The target is PTS sugar transporter subunit IIA from Sporolactobacillus, part of the machinery bacteria use to import sugars. The binder is a nanobody, whose three variable loops are called CDR1, CDR2 and CDR3. Residues are numbered sequentially along each chain, not by an antibody scheme.

Target sequence: MPVGIILVSHGNFAKEVLASAEMIIGEIENIQAVCMTMDDGSSGLKEKMEQALERFSNREGVLIIADLPGGTPCNVASVLAQSSDGIAVMTGLNLAIVVEASVAGHKSLRDLTEYLVSIGKDSIHQISFKSNSETTEDEYDE

Starting binder: QVQLVESGGGLVQAGGSLRLSCAASGSSSSFYLMGWYRQAPGKQRELVAAINRLGDAKYADSVKGRFTLSRDNAKNTVYLQMNSLKPEDTAVYYCNVLDGVQYWGQGTQVTVSS

Structure prediction before any mutation:
């Protein structure tokens, strides 16, 4: 079984970004979403993460993708990863990462993690528009 | 602006094969994902297959084992080999490419007769 993906977030972000990805790519089976509610705390979130990890126990590894570095989701994920060589953690959860992860094939945990970090960074651009009507040749054709 | 040129559709008997292709132009970079969606009359558009820059492909359950998706990154072209076609595969097939934004082709008709 390829690497499994767990998305973890403050609030519903993880489940909603997964739902948005499913609008684009169809039903996704290699990704689970874990959402920290106001009632969970670190221990409640850890229990949810452990249940998600158990559902991927037959996978070659698990990549956990948290929303923000230093937040409770990332910190809980990091604790779990420190106890297992089969778990890696990254941050910066966004839609482009989830869509690409849904198609991900047979890669090592390390290679997949590096690839998805690259995708996340590459997905973020300022969109260029013609802002001047004057002298540049880079303006939109109108 | 990205332009998508689709080809390869047509009429085929059940059990036959077709090969669709879609060439993307107007951008200098390879797309994150390329693939195909389809829409049958009265139904919603659904994913058929998508492939990333590394060649990893995802398929709808209804086409697994029958369809094969591949891409040529140098040509920004995606190919869908459709084997063992069934009447249920009859639809307009749309090329789709993703590079932060989705781009759609105009669609090509595939008709599979009994």
């Amino acid at each position: 079984m390829p690497v499994g993906i767990i998305l973890v977030s403050h609030g519903n972000f993880a489940k909603e970004v997964l739902a948005s990805a499913e609008m684009i790519i169809g039903e996704i089976e290699n990704i689970q979403a874990v959402c920290m509610t106001m009632d969970d705390g670190s221990s409640g979130l850890k229990e949810k993460m452990e249940q998600a990890l158990e559902r991927f126990s037959n996978r070659e590894g698990v990549l956990i993708i948290a929303d923000l570095p230093g937040g409770t989701p990332c910190n809980v994920a990091s604790v779990l990863a420190q106890s297992s060589d089969g778990i890696a953690v990254m941050t910066g959860l966004n839609l482009a990462i989830v869509v690409e992860a849904s198609v991900a094939g047979h890669k090592s945990l390390r290679d997949l993690t590096e690839y998805l970090v690259s995708i996340g960074k590459d997905s973020i651009h300022q969109i260029s528009f013609k802002s001047n009507s004057e002298t540049t040749e880079d303006e939109y054709d109108e | 602006q990205v332009q998508l040129v689709e080809s390869g559709g047509g009429l085929v008997q059940a059990g036959g094969s077709l090969r669709l292709s879609c060439a993307a132009s107007g951008s200098s970079s390879s797309f994150y994902l390329m693939g195909w969606y389809r829409q049958a009359p009265g139904k919603q558009r659904e994913l058929v297959a998508a492939i990333n820059r590394l060649g990893d492909a995802k398929y709808a359950d209804s086409v697994k084992g029958r369809f094969t998706l591949s891409r040529d990154n140098a040509k920004n072209t995606v190919y869908l080999q459709m084997n063992s076609l069934k009447p249920e595969d009859t639809a307009v097939y749309y090329c789709n490419v993703l590079d932060g934004v989705q781009y759609w082709g105009q669609g090509t008709q595939v008709t599979v007769s009994s």

The starting design has no reliably modeled position on the target, so its contacts cannot be described. All structures and outcomes here are computed from models of the complex; none is measured. Each round tests one or more swaps on the parent, the best design so far. A variant predicted to be better becomes the new parent; otherwise the parent stays.

## Round 1: CDR1 and CDR3

The swaps are leucine 33 to tryptophan in CDR1 and leucine 98 to arginine in CDR3. Together they are computed to be unfavorable, and the parent stays. Neither design can be placed with confidence, so no contacts explain the result.

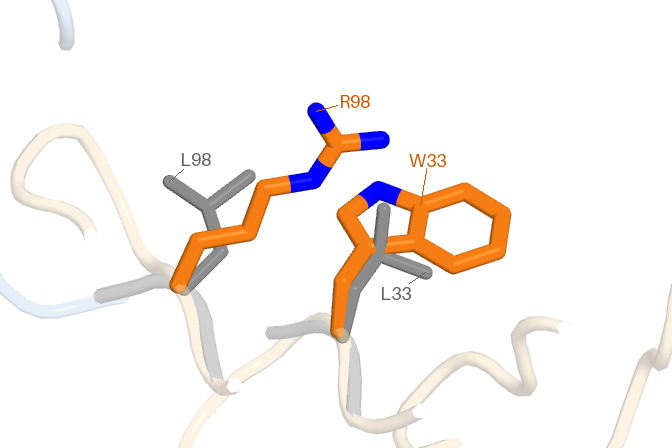
Leucine 33 to tryptophan and leucine 98 to arginine, with the old side chains gray and the new ones orange; target residues would be blue, but none is close enough to be drawn. Dashes in these pictures mark polar contacts in a single prediction; the text counts only contacts that most of the models share.

## Round 2: CDR2 and CDR3

Arginine 53 to lysine and leucine 54 to histidine alter CDR2, while valine 101 to threonine alters CDR3. The predicted effect is negative, and the three are dropped. The binder's position is still uncertain before and after, leaving the cause open.

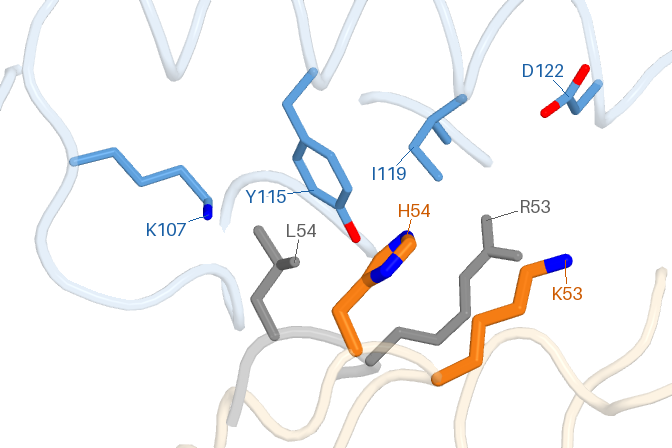
Leucine 54 to histidine and arginine 53 to lysine, drawn with the target's Lys107, Tyr115, Ile119 and Asp122.

## Round 3: CDR2 and CDR3

This round pairs alanine 57 to threonine in CDR2 with aspartate 99 to asparagine in CDR3. The pair is predicted to be very helpful and becomes the new parent. A usable modeled position now appears, in which Thr57 brushes the target's Val103 and Asn99 just reaches its Asp122. Replacing Asp99 removes a negative charge near that acidic residue, which may ease repulsion, but the two swaps are not tested apart.

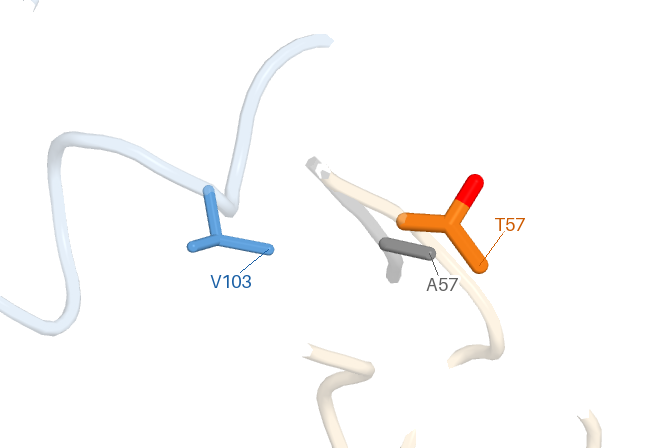
Alanine 57 to threonine, drawn beside the target's Val103.

## Round 4: CDR1, CDR2 and CDR3

Three swaps come together: tyrosine 32 to serine in CDR1, leucine 54 to aspartate in CDR2 and valine 101 to arginine in CDR3. They are computed to be favorable and join the parent.

In the old parent, Tyr32 lies against the target's Tyr115, Ile119 and Asp122 and hydrogen-bonds to Asp122, while Leu54 rests on Lys107. The binder then shifts. Ser32 hydrogen-bonds to the target's Glu100, and Asp54 bonds to the backbone of His106. Residue 101 makes only slight contact with His125 either way. An acidic side chain probably suits the surroundings of positively charged Lys107 better than greasy leucine does, though the gain belongs to the set.

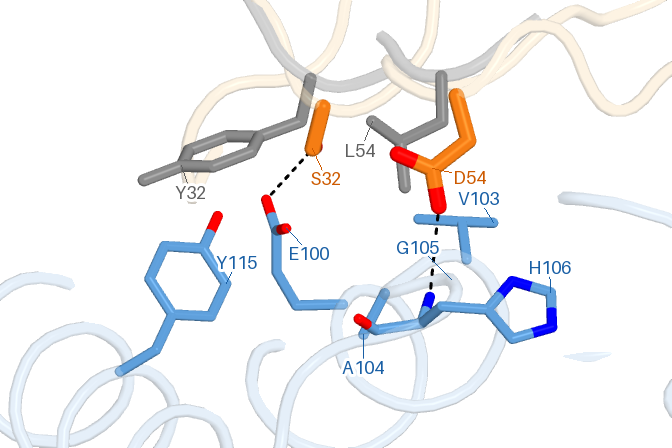
Tyrosine 32 to serine and leucine 54 to aspartate, with the old binder laid onto the new position, near the target's Glu100, Val103, His106 and Tyr115.

## Round 5: CDR1 and CDR3

The swaps are leucine 33 to serine, glutamine 102 to leucine and tyrosine 103 to isoleucine. Their combined predicted effect is negative, so the parent is unchanged. Residue 33 stays against the target's Val103, and Leu102 makes fuller contact with Ile24 than Gln102 did. Residue 103 has no steady contact before or after. Serine offers less greasy surface to Val103 than leucine, a possible cost, but the contacts do not settle the matter.

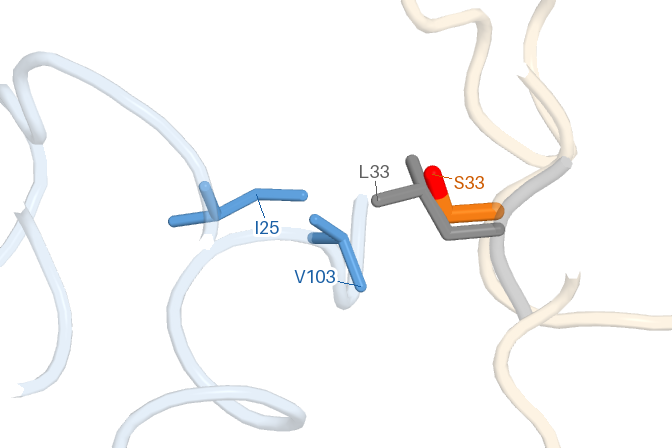
Leucine 33 to serine, drawn with the target's Ile25 and Val103.

## Round 6: CDR1 and CDR3

Here leucine 33 becomes phenylalanine, glycine 100 becomes leucine and arginine 101 becomes proline. The trio is predicted to be very harmful and goes no further.

Phe33 touches more of the target than Leu33 did, reaching Ile25, Val99 and Glu100 as well as Val103. But the binder shifts, and the hydrogen bonds from Ser32 to Glu100, from Asp54 to the His106 backbone and from the Gly100 backbone to Glu100 all disappear. Asn52 gains bonds to Glu100 and Tyr115. The bulkier side chains may force the shift; no single swap can be blamed.

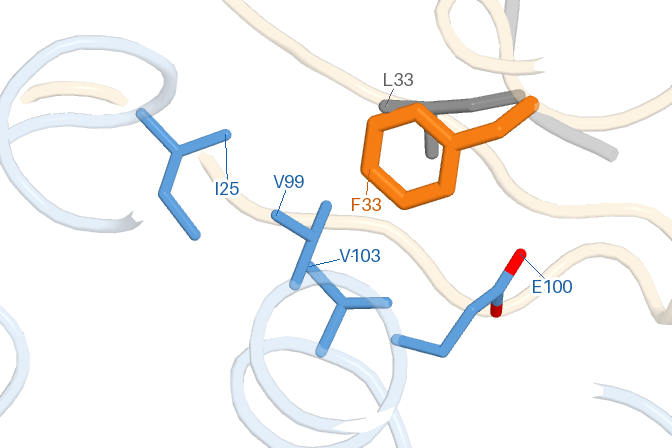
Leucine 33 to phenylalanine, with the old binder laid onto the new position, near the target's Ile25, Val99, Glu100 and Val103.

## Round 7: all three loops

Serine 32 to phenylalanine, arginine 53 to leucine and arginine 101 to lysine are tried at once. This set is computed to be unfavorable, leaving the parent in place.

Phe32 gives up the bond to Glu100 and lies on the target's Ile119, Asp122 and Ser123. Arg53 had sat near like-charged Lys107; Leu53 only grazes Tyr115. Lys101 loses the slight contact with His125. Asp54 even gains a salt bridge with Lys107, yet the result is worse. One likely cost is that phenylalanine's side chain cannot hydrogen-bond to Glu100 as serine does.

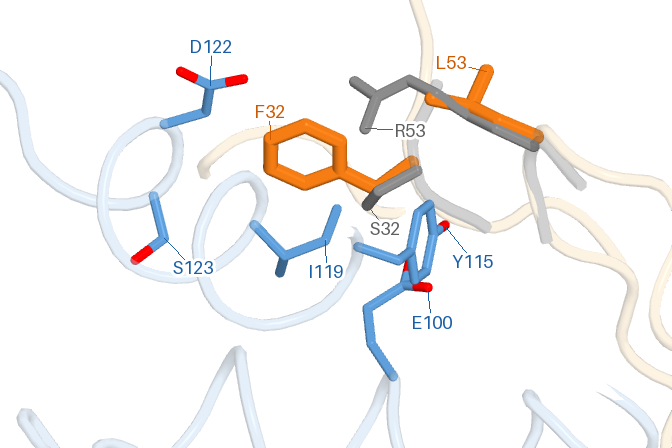
Serine 32 to phenylalanine and arginine 53 to leucine, with the old binder laid onto the new position, near the target's Glu100, Tyr115, Ile119 and Asp122.

## Round 8: CDR2 and CDR3

The swaps are aspartate 54 to glutamate and tyrosine 103 to histidine. The predicted effect is negative, and the parent keeps both original residues. Asp54 bonds to the backbone of the target's His106; Glu54 loses that bond and rests on Gly105 instead. The charge is the same, so the longer side chain may simply fit less well. Residue 103 has no steady contact in either design.

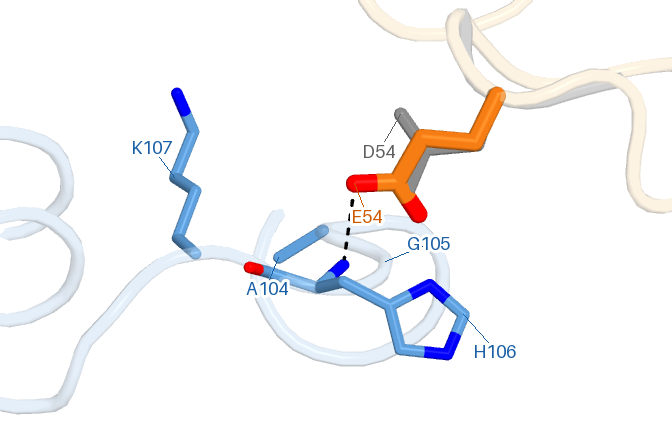
Aspartate 54 to glutamate, drawn with the target's Gly105, His106 and Lys107.

## Round 9: three swaps in CDR3

Leucine 98 turns to isoleucine, glycine 100 to histidine and glutamine 102 to glutamate. Together they are predicted to be helpful, and all three enter the parent.

The binder shifts again. Residue 98 moves from the target's Val99 and Glu100 to Ile25, a greasy match for isoleucine. His100 replaces a backbone hydrogen bond to Glu100 with a light touch on His125, and Glu102 loses a slight contact with Ile24. Elsewhere, Asp54 exchanges its bond to the His106 backbone for a salt bridge with Lys107, and Asp56 settles against Val103. That charge pairing may contribute, but the swaps are not separated.

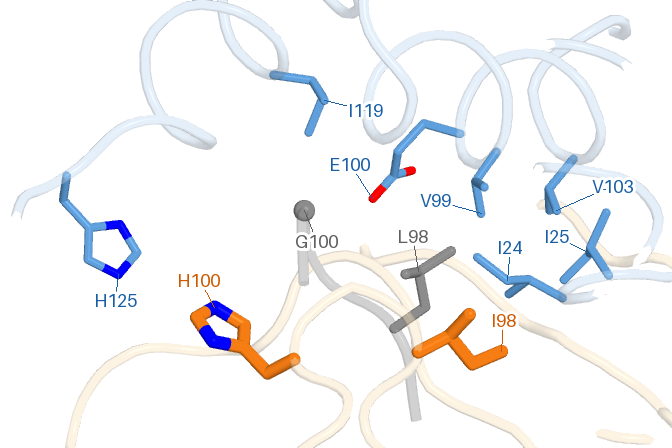
Leucine 98 to isoleucine and glycine 100 to histidine, near the target's Ile25, Val99, Glu100 and His125.

## Round 10: CDR1 and CDR3

This variant carries serine 32 to arginine, leucine 33 to tyrosine and histidine 100 to threonine. It is computed to be highly unfavorable and is set aside. In the parent, Ser32 bonds to the target's Glu100, Leu33 lies on Val99, Glu100 and Val103, and His100 grazes His125. The variant has no dependable position. Crowding from the larger residues at 32 and 33 is a possible cause.

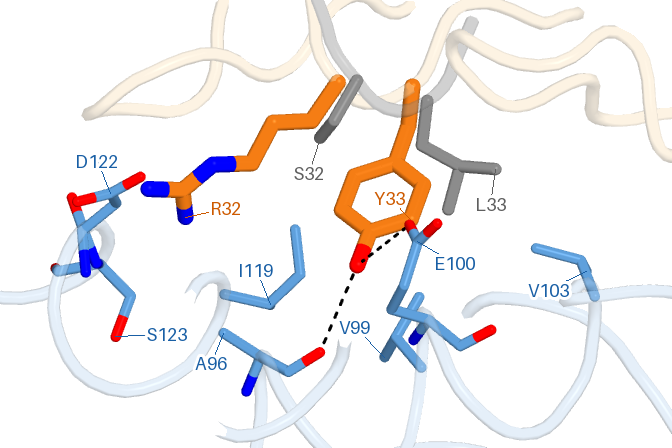
Leucine 33 to tyrosine and serine 32 to arginine, drawn with the target's Val99, Glu100, Val103 and Ile119.

## Round 11: CDR1 and CDR3

Serine 32 to leucine is combined with arginine 101 to proline. The pair is predicted to be harmful, so neither is kept. Leu32 only skims the target's Glu100 and Ile119, where Ser32 had a hydrogen bond to Glu100. Pro101 loses a slight contact with Ile24. Leucine's side chain cannot form hydrogen bonds, which probably costs something beside an acidic residue.

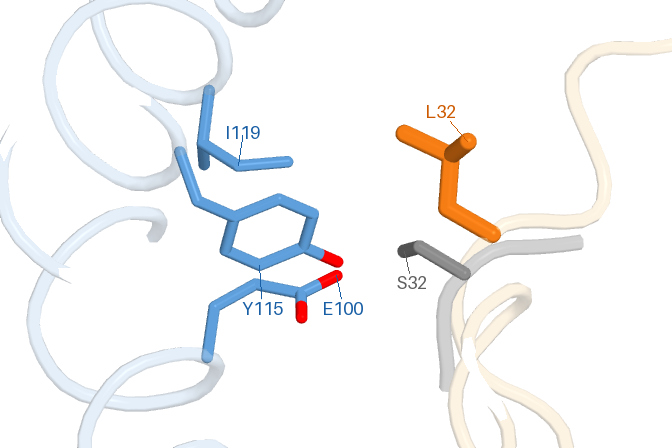
Serine 32 to leucine, drawn with the target's Glu100, Tyr115 and Ile119.

## Round 12: two swaps in CDR2

The swaps are asparagine 52 to tyrosine and aspartate 54 to lysine. Their predicted effect is strongly negative, and the parent stands. Asn52 lightly touches the target's Val103, Ala104, Lys107 and Tyr115, while Asp54 forms a salt bridge with Lys107. The variant cannot be placed reliably. Lysine at 54 would set positive charge against positive charge, a likely contributor.

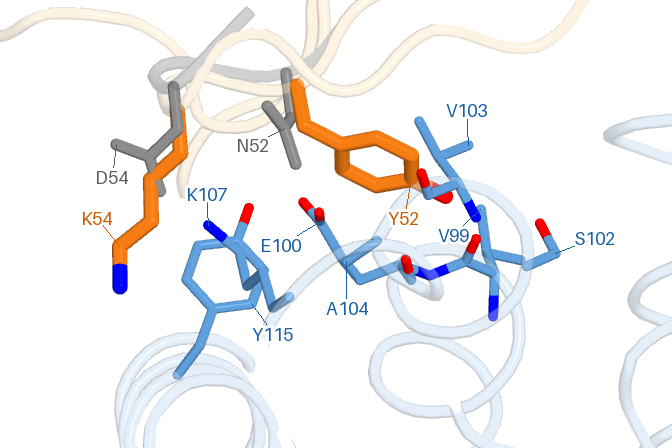
Asparagine 52 to tyrosine and aspartate 54 to lysine, with the variant laid onto the parent's position, near the target's Val103, Ala104, Lys107 and Tyr115.

## Round 13: three swaps in CDR3

Isoleucine 98 to leucine, asparagine 99 to aspartate and arginine 101 to valine are made together. They are computed to be highly unfavorable and are not carried forward. Leu98 leaves the target's Ile25 for a faint contact with Val99. Asp99 loses the light touches Asn99 had on Ala96, Val99 and Glu100, and Val101 loses Ile24. Aspartate may be repelled by Glu100, though the shares of the three swaps are unknown.

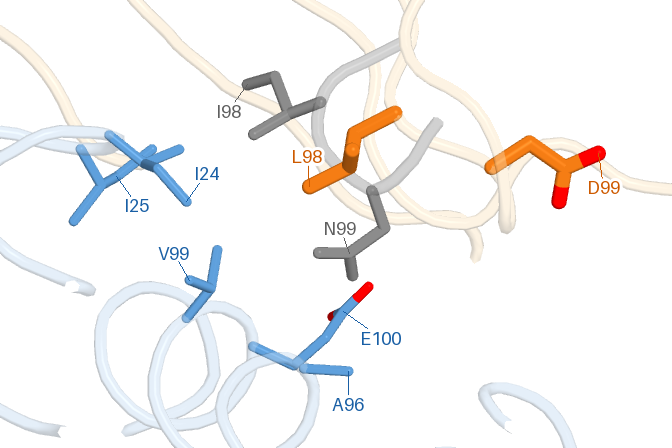
Isoleucine 98 to leucine and asparagine 99 to aspartate, near the target's Ile25, Ala96, Val99 and Glu100.

## Round 14: CDR1 and CDR2

Leucine 33 to asparagine joins aspartate 56 to tyrosine. This pair is predicted to be very harmful, and the parent remains. Leu33 rests on the target's Val99, Glu100 and Val103; Asp56 lies on Val103 and makes a salt bridge with Lys107. No trustworthy position is found for the variant. Tyrosine lacks the negative charge that pairs with Lys107, a plausible part of the loss.

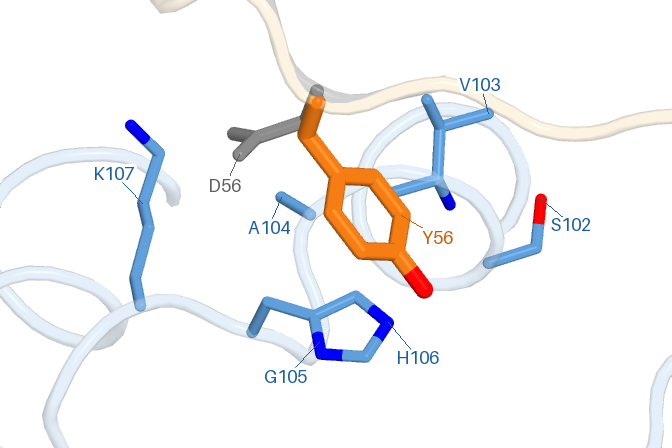
Aspartate 56 to tyrosine, with the variant laid onto the parent's position, near the target's Val103, Ala104 and Lys107.

## Round 15: CDR1 and CDR2

The swaps are leucine 33 to phenylalanine and asparagine 52 to serine. The predicted effect is negative by a wide margin, so both are rejected. Leu33's contacts with Val99, Glu100 and Val103, and Asn52's light ones around Lys107 and Tyr115, can no longer be modeled with confidence. Phenylalanine may be too bulky here, but the pair is not separated.

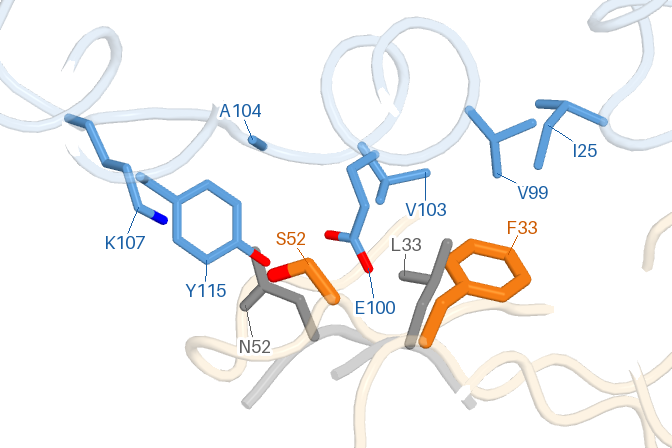
Leucine 33 to phenylalanine and asparagine 52 to serine, near the target's Val99, Val103, Lys107 and Tyr115.

## Round 16: CDR2 and CDR3

Asparagine 52 to isoleucine, asparagine 99 to serine and arginine 101 to isoleucine form the next set. It is computed to be highly unfavorable, and the parent holds. Ile52 sits more firmly on the target's Val103, Ala104 and Tyr115, and Ile101 on Ile24. Ser99 loses its predecessor's light contacts, and Asp56 leaves Val103. These changes do not clearly explain so large a drop; added greasy contact evidently does not prevent it.

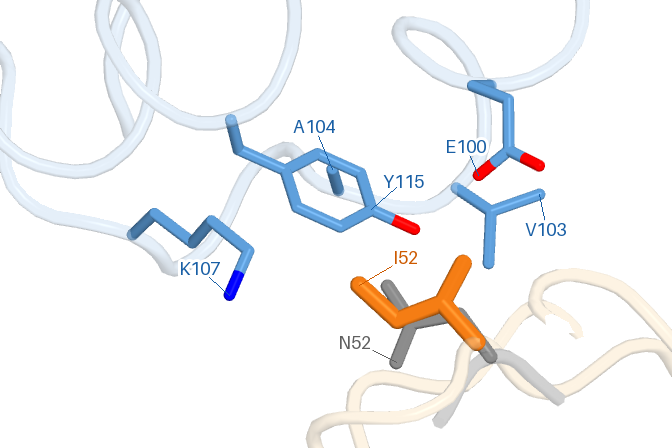
Asparagine 52 to isoleucine, near the target's Val103, Ala104, Lys107 and Tyr115.

## Round 17: CDR1 and CDR2

Serine 32 to tyrosine is paired with aspartate 54 to leucine. The pair is predicted to be very harmful, and the parent is kept. It has Ser32 bonded to the target's Glu100 and Asp54 paired with Lys107; the variant has no reliable position. Leucine cannot supply the charge that pairs with Lys107, which likely matters.

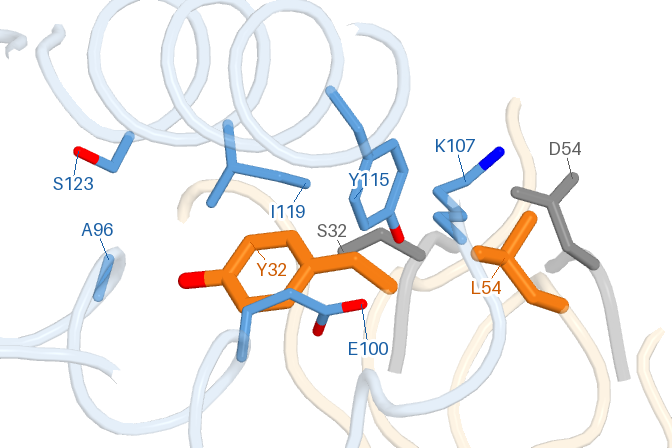
Serine 32 to tyrosine and aspartate 54 to leucine, near the target's Glu100, Lys107, Tyr115 and Ile119.

## The best design

The parent from round 9 is the overall best, predicted to be far better than the start. Its modeled interface carries moderate confidence.

Best binder: QVQLVESGGGLVQAGGSLRLSCAASGSSSSFSLMGWYRQAPGKQRELVAAINRDGDTKYADSVKGRFTLSRDNAKNTVYLQMNSLKPEDTAVYYCNVINHREYWGQGTQVTVSS

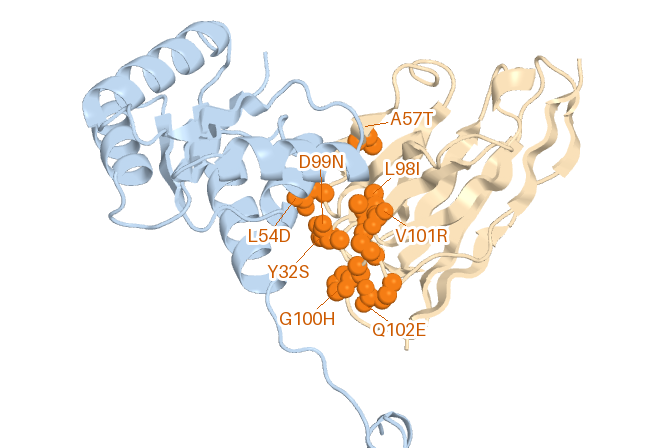
The whole complex, with the target pale blue, the binder pale orange and the side chains that differ from the start shown as orange spheres.

## What this target wants from a binder

The predictions favor a greasy center ringed by matched polar contacts. Leu33 covers the target's Val99, Glu100 and Val103, and every replacement tried there, whether larger, smaller or polar, sits in a losing set. Ile98 and the framework's Leu47 rest on Ile25. At 98, isoleucine is favored over leucine, though always alongside other swaps.

Lys107 calls for negative charge. Asp54 and Asp56 both pair with it, and at 54 glutamate, leucine and lysine all appear in losing variants. Ser32 suits Glu100: a small polar residue is favored over the phenylalanine, leucine, arginine and tyrosine tried later. Lys58 also helps hold the edge, bonding to the backbone of Glu27 and resting on Ile25 and Val103, while framework Tyr37 bonds to the backbone of Ile24.

Asn52 and Asn99 touch the target only lightly, yet every set that changes them from asparagine is predicted to be much worse. Arg101 is similar: its contacts are slight, but no replacement is favored.

The predictions advise against bulk at 32 and 33, positive or greasy side chains at 54, and a return to aspartate at 99. Asp61 already lies near like-charged Glu27 and Glu29, so more negative charge there looks unwise, although that is untested. Because every round combines swaps, these preferences are patterns, not isolated effects.